The target is a NIPSNAP domain-containing protein from Pseudomonadota.

Target sequence: MMKQVIAATLLMGLALPAAAQEREPGKPVAVHFVKFKPGSLDRISEIESKYFDPAAEKVGIRPIIIRMASGDWDRQYIFPMKSMGDLDYTTTPENKAWLAEVDKLAGAPGSAQKLLAEWGGAIVRDKHDFGFSDQK

Starting minibinder sequence: SLEEKIALLKRLIRAGEALGFDPDNRESARSRKKVAFPSGALANALFNFAVDSYRYYEEEGSLTPDQERRLELIQDARENPNVKRFLELADA

Here is the predicted structure of the unmutated complex.
Amino acid sequence: MMKQVIAATLLMGLALPAAAQEREPGKPVAVHFVKFKPGSLDRISEIESKYFDPAAEKVGIRPIIIRMASGDWDRQYIFPMKSMGDLDYTTTPENKAWLAEVDKLAGAPGSAQKLLAEWGGAIVRDKHDFGFSDQK
Amino acid sequence: SLEEKIALLKRLIRAGEALGFDPDNRESARSRKKVAFPSGALANALFNFAVDSYRYYEEEGSLTPDQERRLELIQDARENPNVKRFLELADA
């Protein structure tokens, strides 16, 4: 892969090469920022580590989860996105498979709905965005 | 064209306002005020992008390349059932 920037030896007085290489488009991502109720983060982490994250790994969804150390949000979730339709979590095949795996990990049908209700019920505020990631 | 892009942004804003989103309080618990729209994440993301992009346009007279790429994603998905249903709220 050619580098986007040619390291110029400017100290020798040569003109910089003009590389007309356009920046490659970033990968589309969905972004979810969440602020949870005070005192809920231990339970949120438990739900995610025991159920949501292993289920996501099993079904091949690989979100980046940022646990914020400062600012107005507690967590930022970043998901790969093939199209805007992937933001419709209720209808994607991946979300359906994820829900089934959460049920399996929790030991009973309907467990995913209960855990999602508990997780969502702890939300004080949230925001959904989309954009582009420079990660390959 | 730029005119068509701005018209789309305005439609997205109207659609989000029909669901109860507020252009001036987007970091609040407003996601909890939504009527039962099947894809609240999609609706919120489209609305937030549209508000920010339209306000940028009002100040600068243009859109950034990243904003135009995001509009392309929206246009590419306009046959998605939930994108269509969201945009139809602008016409209600």

All structures and outcomes here are computed, and none has been measured in an experiment.

Q: With the starting binder as the template, do the mutations P38->I, A41->T, L73->S and N80->D favour binding or disfavour it?

A: They strongly disfavour it, by prediction, so the template stays. In the binder's third helix, L73 rests against target P28, M84, F130 and F132, whereas the small serine reaches only M84. Binder loop residue 38 loses its backbone hydrogen bond to target T90, and binder L42 and L46 leave M84. The contacts at 41 and 80 are unchanged. The losses may add up, but no single mutation can be blamed.

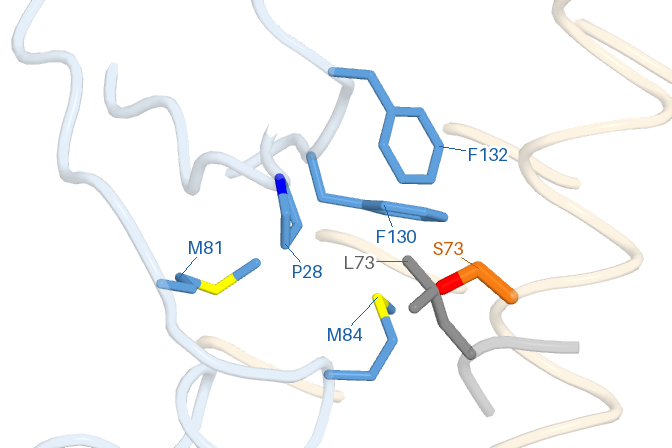
Binder L73->S beside target P28, M84, F130 and F132, with the old side chain gray, the new one orange and target residues blue. Dashes in these pictures mark polar contacts in a single prediction; only those that persist from model to model count as bonds in the text.

Q: Can you tell me whether E27->Y, R32->Y, N44->D and A45->Q affect how the binder binds the target?

A: They seem to: predicted binding weakens greatly, and the variant is dropped. In the binder's second helix, D44 adds a hydrogen bond to target H128 and Q45 adds one to the backbone of target D129. Binder Y27 gains target R125 and K127, while Y32 only grazes the target. These gains don't explain the decline, though glutamine may be too bulky where alanine lay against the target strand.

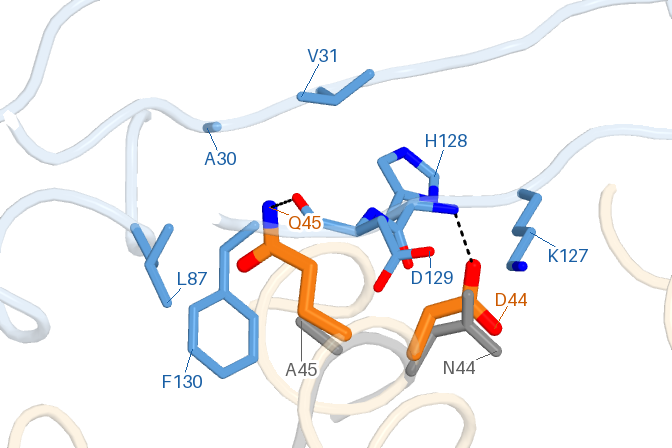
Binder A45->Q and N44->D near target L87, H128, D129 and F130.

Q: Are R26->Y and L73->I favourable or unfavourable for binding?

A: Very unfavourable, as modelled, and neither is kept. Y26, in a binder loop, settles against target K127, which the arginine only brushed. I73 holds target M84 and F132 but loses P28 and F130. Isoleucine branches nearer the backbone than leucine and may fit this helix less well, although the tyrosine could also be responsible.

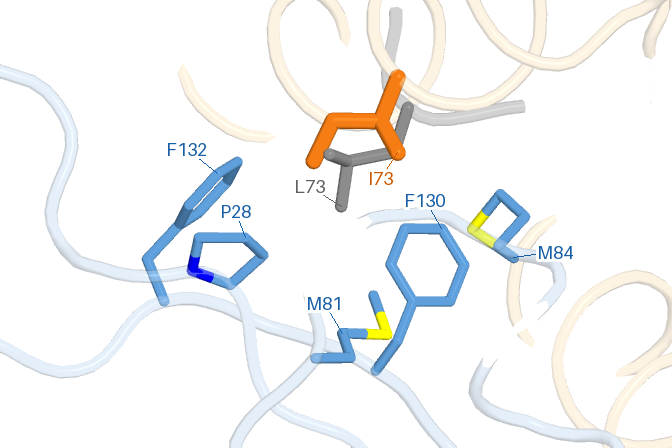
Binder L73->I with target P28, M84, F130 and F132.

Q: Assume R32->Q, A41->S, F49->H and N82->S are introduced. Is binding predicted to drop?

A: No, it is predicted to stay about level, and the template is unchanged. Binder S41 gains a hydrogen bond to the backbone of target L87 as binder S39 loses one. H49 still presents a ring to target F130, S82 preserves the hydrogen bond to target D88, and position 32 stays clear of the target. Similar contacts plausibly give a similar result.

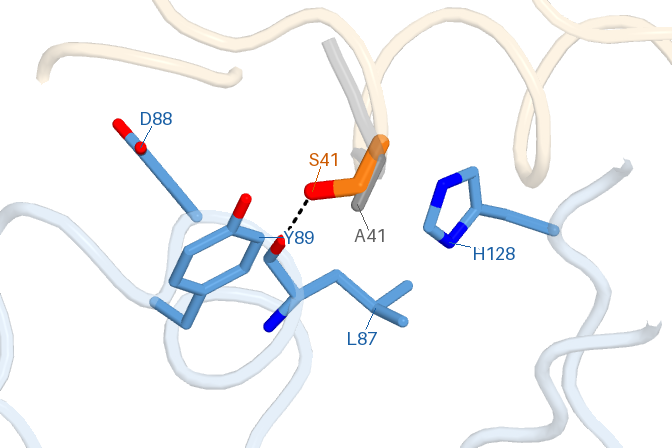
Binder A41->S among target L87, D88, Y89 and H128.

Q: Suppose someone swaps in L73->E and N82->A. Is that an upgrade for binding?

A: Yes, a predicted upgrade, and this variant becomes the template. Binder E73 only skims the nonpolar patch that leucine occupied, and A82, in the fourth helix, touches target D88 without the former hydrogen bond. Neither change explains the gain directly. Binder A45 and L46 now meet target F130, so a shift in how the second helix sits may help. A large hydrophobic residue at 73 is apparently not essential.

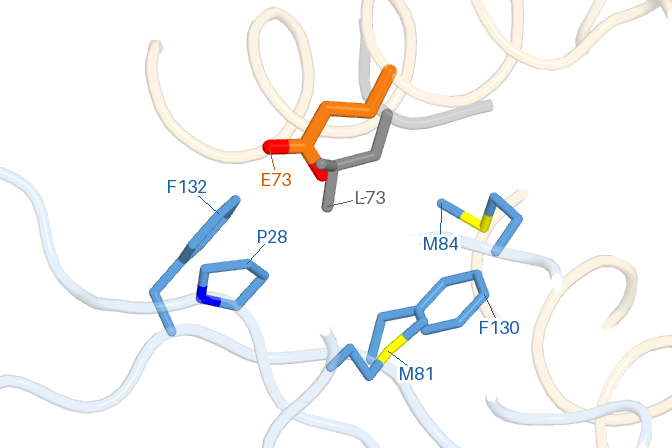
Binder L73->E next to target P28, M84, F130 and F132.

Q: Is the variant with A29->T and R70->M predicted to bind more strongly?

A: Yes, it appears to, and it takes over as the template. T29, in a binder loop, hydrogen-bonds to target D126, which alanine hardly reached. In the third helix, M70 gives up arginine's contact with target M84 and its hydrogen bond to the backbone of G131, but stays against F130 and F132. A flexible, uncharged chain should suit those aromatic rings, though either mutation could supply the gain.

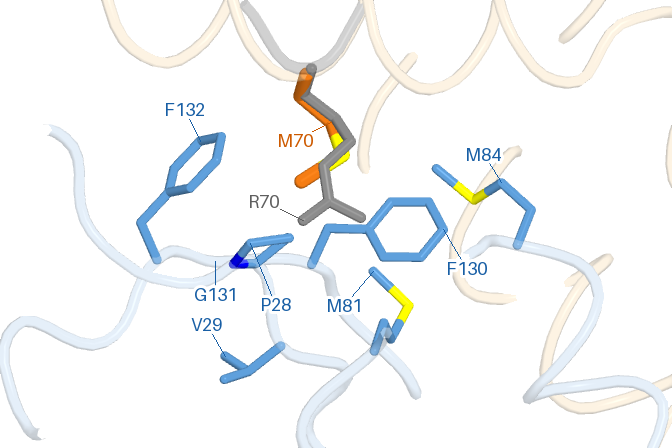
Binder R70->M beside target M84, F130, G131 and F132.

Q: Do R30->H, P38->L, N44->Q and M70->I help binding or hinder it?

A: They are predicted to hinder it, so none carries forward. Binder H30 loses arginine's hydrogen bond to the backbone of target G120, and the longer Q44 loses asparagine's to the backbone of target H128. I70 still meets both target phenylalanines, and position 38 remains marginal. The missing hydrogen bonds are a plausible cost.

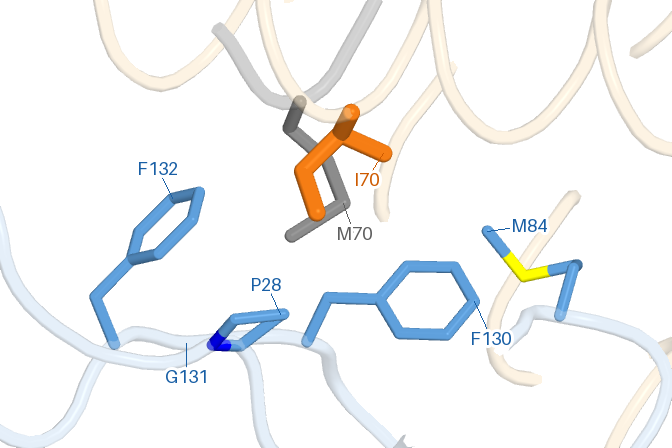
Binder M70->I facing target F130, G131 and F132.

Q: Can you tell me whether R30->T, N44->E, M70->Q and V83->I change binding?

A: They seem to: predicted binding falls sharply, and the template stands. Binder E44 hydrogen-bonds to target H128 but brings its negative charge close to target D126. Q70 sets a polar amide against target F130 and F132, and T30 loses the bond to G120. I83 touches target M84 as valine did. Repulsion and a poorer match to the rings may both contribute.

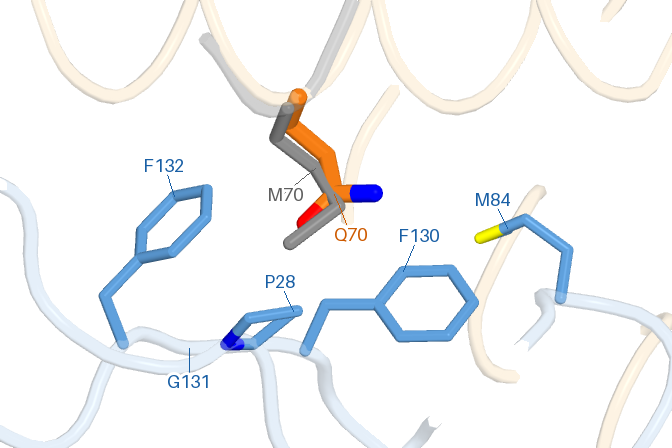
Binder M70->Q alongside target M84, F130 and F132.

Q: Are V35->I and A41->P good or bad for binding?

A: Neither; the pair looks neutral in the prediction and is not adopted. Binder loop position 35 makes no lasting contact with either side chain. P41 keeps alanine's contact with target H128 and adds Y89. Proline is often tolerated at the start of a helix, which is where this one sits.

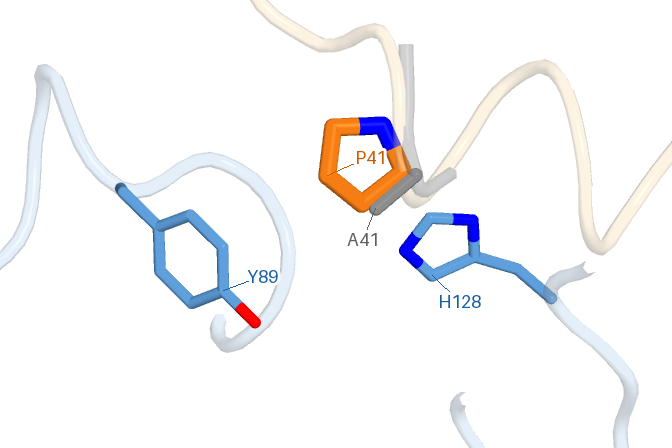
Binder A41->P with target Y89 and H128.

Q: Assume S39->N and E73->K are introduced. Does predicted binding drop?

A: No, it stays roughly level, and the template remains. Binder N39, in the loop before the second helix, reaches target D88 with a hydrogen bond where serine made only glancing contact. K73 leans on target P28. Tolerance of the reversed charge suggests that charge at 73 matters little, unless the two effects cancel.

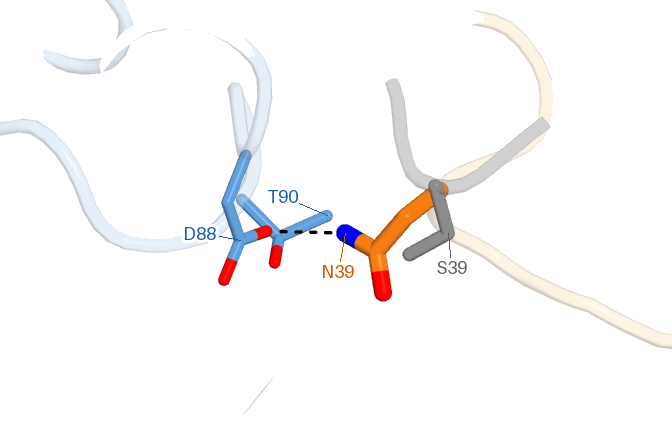
Binder S39->N near target D88 and T90.

Q: Suppose someone swaps in E27->L, S39->N, A41->P and N80->V. Is that an upgrade?

A: Yes, a predicted upgrade, and all four enter the template. Binder L27 trades a salt bridge with target R125 for nonpolar contact with R125 and K127, while keeping W73. Neighbouring binder S28 now hydrogen-bonds to target D126 through both backbone and side chain. Binder N39 bonds to the backbone of target L87, P41 stays on H128, and V80, in a later loop, settles against G85 and D88. The mutations at 39 and 41 each appeared in a neutral variant, which points toward 27, 80 or the combination.

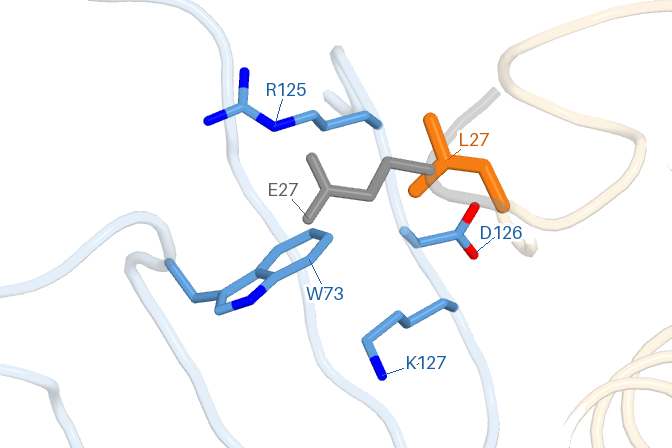
Binder E27->L among target W73, R125, D126 and K127.

Q: Is the variant with R30->D, K33->R, V35->I and R85->E predicted to bind more strongly?

A: No, it appears to bind more weakly and is set aside. None of the four new binder residues touches the target consistently, and only a faint contact between R30 and target I123 is lost. The contacts don't explain this result; altered loop shape or a more negative overall charge might.

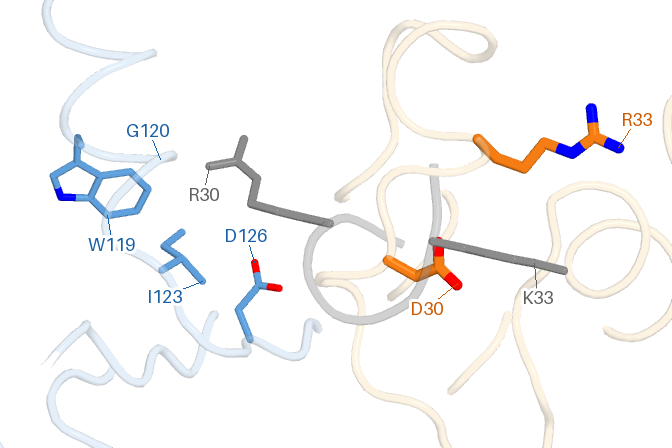
Binder R30->D and K33->R with target W119, G120, I123 and D126.

Q: Do R30->N, L46->N, F49->S and A77->R favour binding or disfavour it?

A: They disfavour it in the model, leaving the template in place. In the binder's second helix, the polar N46 and S49 largely let go of target F130, and N30 is out of contact. R77, in the third helix, forms a salt bridge with target D88, but binder A82 loses its hold on that residue. The new ion pair seems not to repay the lost cover over F130.

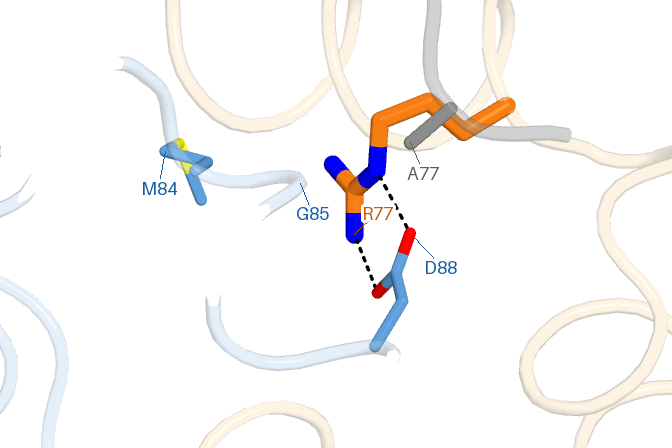
Binder A77->R beside target M84, G85 and D88.

Q: Can you tell me whether N39->T and L46->I affect binding?

A: They seem to: predicted binding weakens, and both are discarded. The shorter binder T39 loses the hydrogen bond to the backbone of target L87. I46 still touches target F130, though its branching may change the fit. Either could outweigh a new salt bridge between binder R30 and target D126.

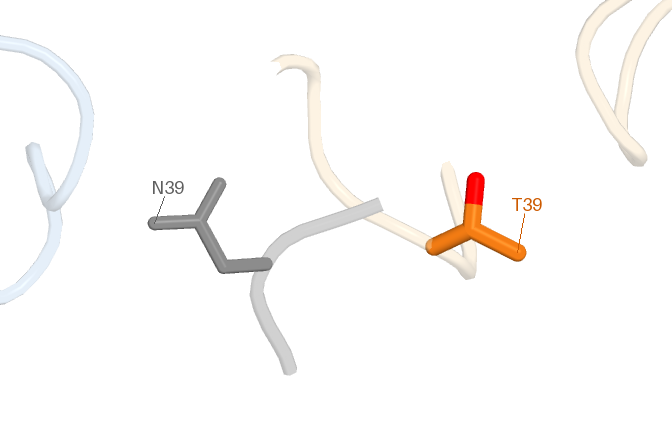
Binder N39->T, with the old binder laid onto the new pose and no target residue close enough to draw.

Q: Are S28->D, A45->R, M70->W and V80->L favourable or unfavourable?

A: Strongly unfavourable, by prediction, so the template holds. Binder R45 adds hydrogen bonds to the backbone of target V31 and D129, and W70 spreads onto target P28, M81, M84 and G131. L80 exchanges target D88 for M84, while D28 bonds to target H128 but puts an acid beside D126. Crowding and repulsion may outweigh the broader contact.

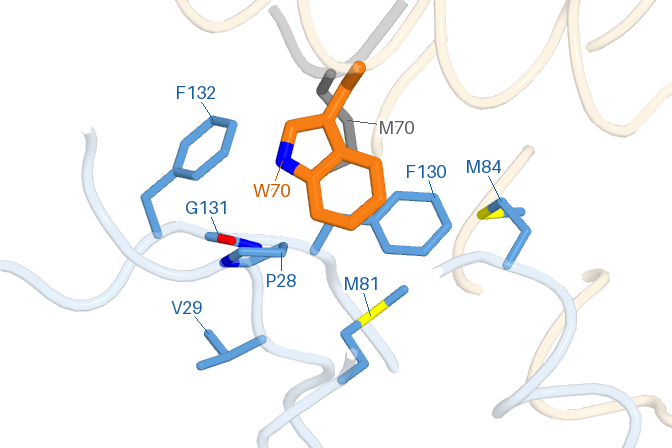
Binder M70->W among target P28, M81, M84, F130 and F132.

Q: Assume L46->F and D66->T are introduced. Is binding predicted to drop?

A: Yes, steeply, and the variant is not kept. Binder F46 meets target F130 and T66 meets target F132, just as their predecessors did. Elsewhere, binder L27 leaves target K127 and binder R69 loses a hydrogen bond to the backbone of target P25. These changes hardly explain so large a drop, though a rigid ring at 46 may fit less well than leucine.

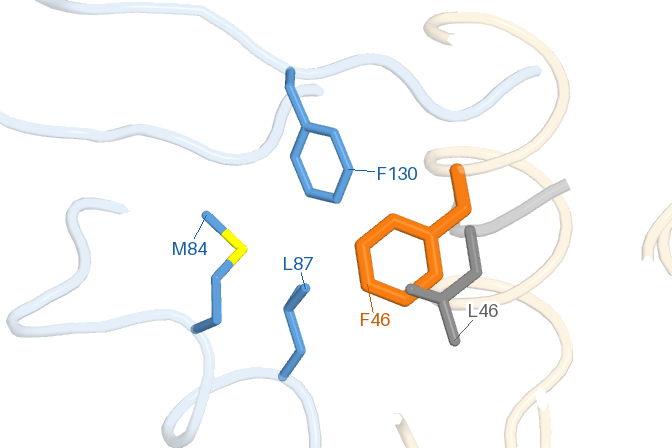
Binder L46->F near target M84, L87 and F130.

Q: Suppose someone swaps in L19->I, L27->P, R30->D and V80->E. Is that an upgrade?

A: No, a predicted downgrade, and the template stays. Binder P27 loses target K127, D30 sits near the like-charged target D126, and binder S28 loses its side-chain bond to D126. E80 bonds to the backbone of target G85 but no longer rests on D88. Position 19, in the first helix, is away from the interface. A disturbed loop at 27 to 30 is one possible cause.

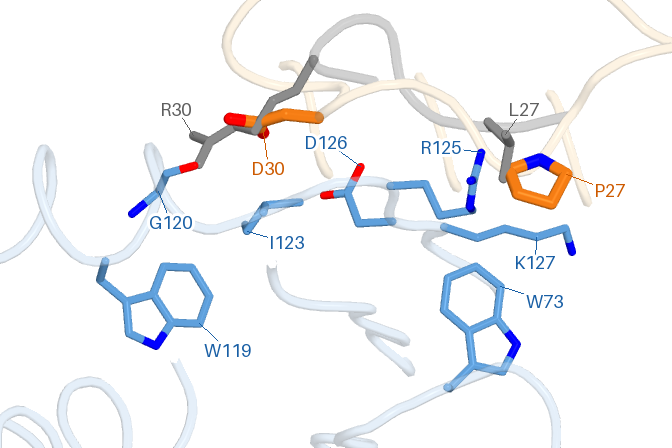
Binder L27->P and R30->D with target W73, I123, R125, D126 and K127.

Q: Is the variant with L19->I and L27->E predicted to bind more strongly?

A: No, it appears comparable, so the template is retained. Binder I19 again makes no steady contact. E27 keeps target W73 and restores the salt bridge with R125, at the expense of touching K127. The two kinds of interaction seem interchangeable here, suggesting that leucine at 27 alone does not account for the earlier gain.

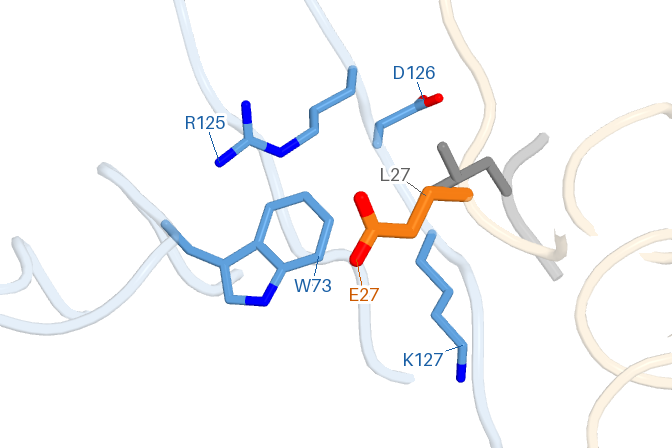
Binder L27->E beside target W73, R125 and K127.

Q: Do N44->Q and M70->L favour binding or disfavour it?

A: They heavily disfavour it, as computed, and neither is adopted. Binder Q44 again loses the hydrogen bond to the backbone of target H128, and binder V80 and A82 loosen their hold on target D88. L70 still touches target F130 and F132, but its branched shape may fit less well than methionine. The two effects cannot be separated.

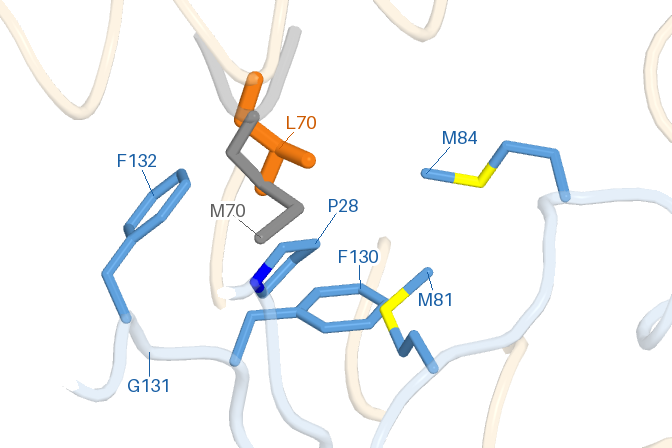
Binder M70->L against target M84, F130 and F132.

The best design overall carries E27->L, A29->T, S39->N, A41->P, R70->M, L73->E, N80->V and N82->A. It is predicted to bind far better than the start, with a confidently modelled interface.

Final sequence: SLEEKIALLKRLIRAGEALGFDPDNRLSTRSRKKVAFPNGPLANALFNFAVDSYRYYEEEGSLTPDQERMLEEIQDAREVPAVKRFLELADA

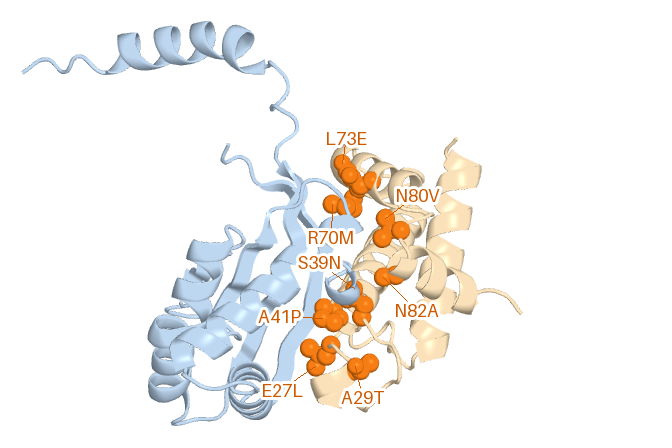
The final complex, with the target pale blue, the binder pale orange and side chains that differ from the start as orange spheres.

The predictions favour a binder that covers the target strand from R125 to F132 and the nearby helical stretch from M84 to D88. Target F130 and F132 are best met by nonpolar side chains of the right shape: binder A45, L46, F49 and M70, although histidine seems tolerated at 49. Binder L42 and A77 cover target M84, and V80 and A82 lie against D88.

Polar groups suit the target's exposed backbone. Binder N44 and N48 bond to H128, N39 to L87, S28 to D126, and R69 to P25 and G26. Position 27 accepts leucine or glutamate beside target W73 and R125, and position 73 accepts a long residue of either charge.

The predictions argue against enlarging A45, placing acids near target D126, or replacing R30, N44, L46 or M70. Every variant with such a change fares worse, though each also carries other mutations. Extra contacts alone are no assurance of stronger predicted binding.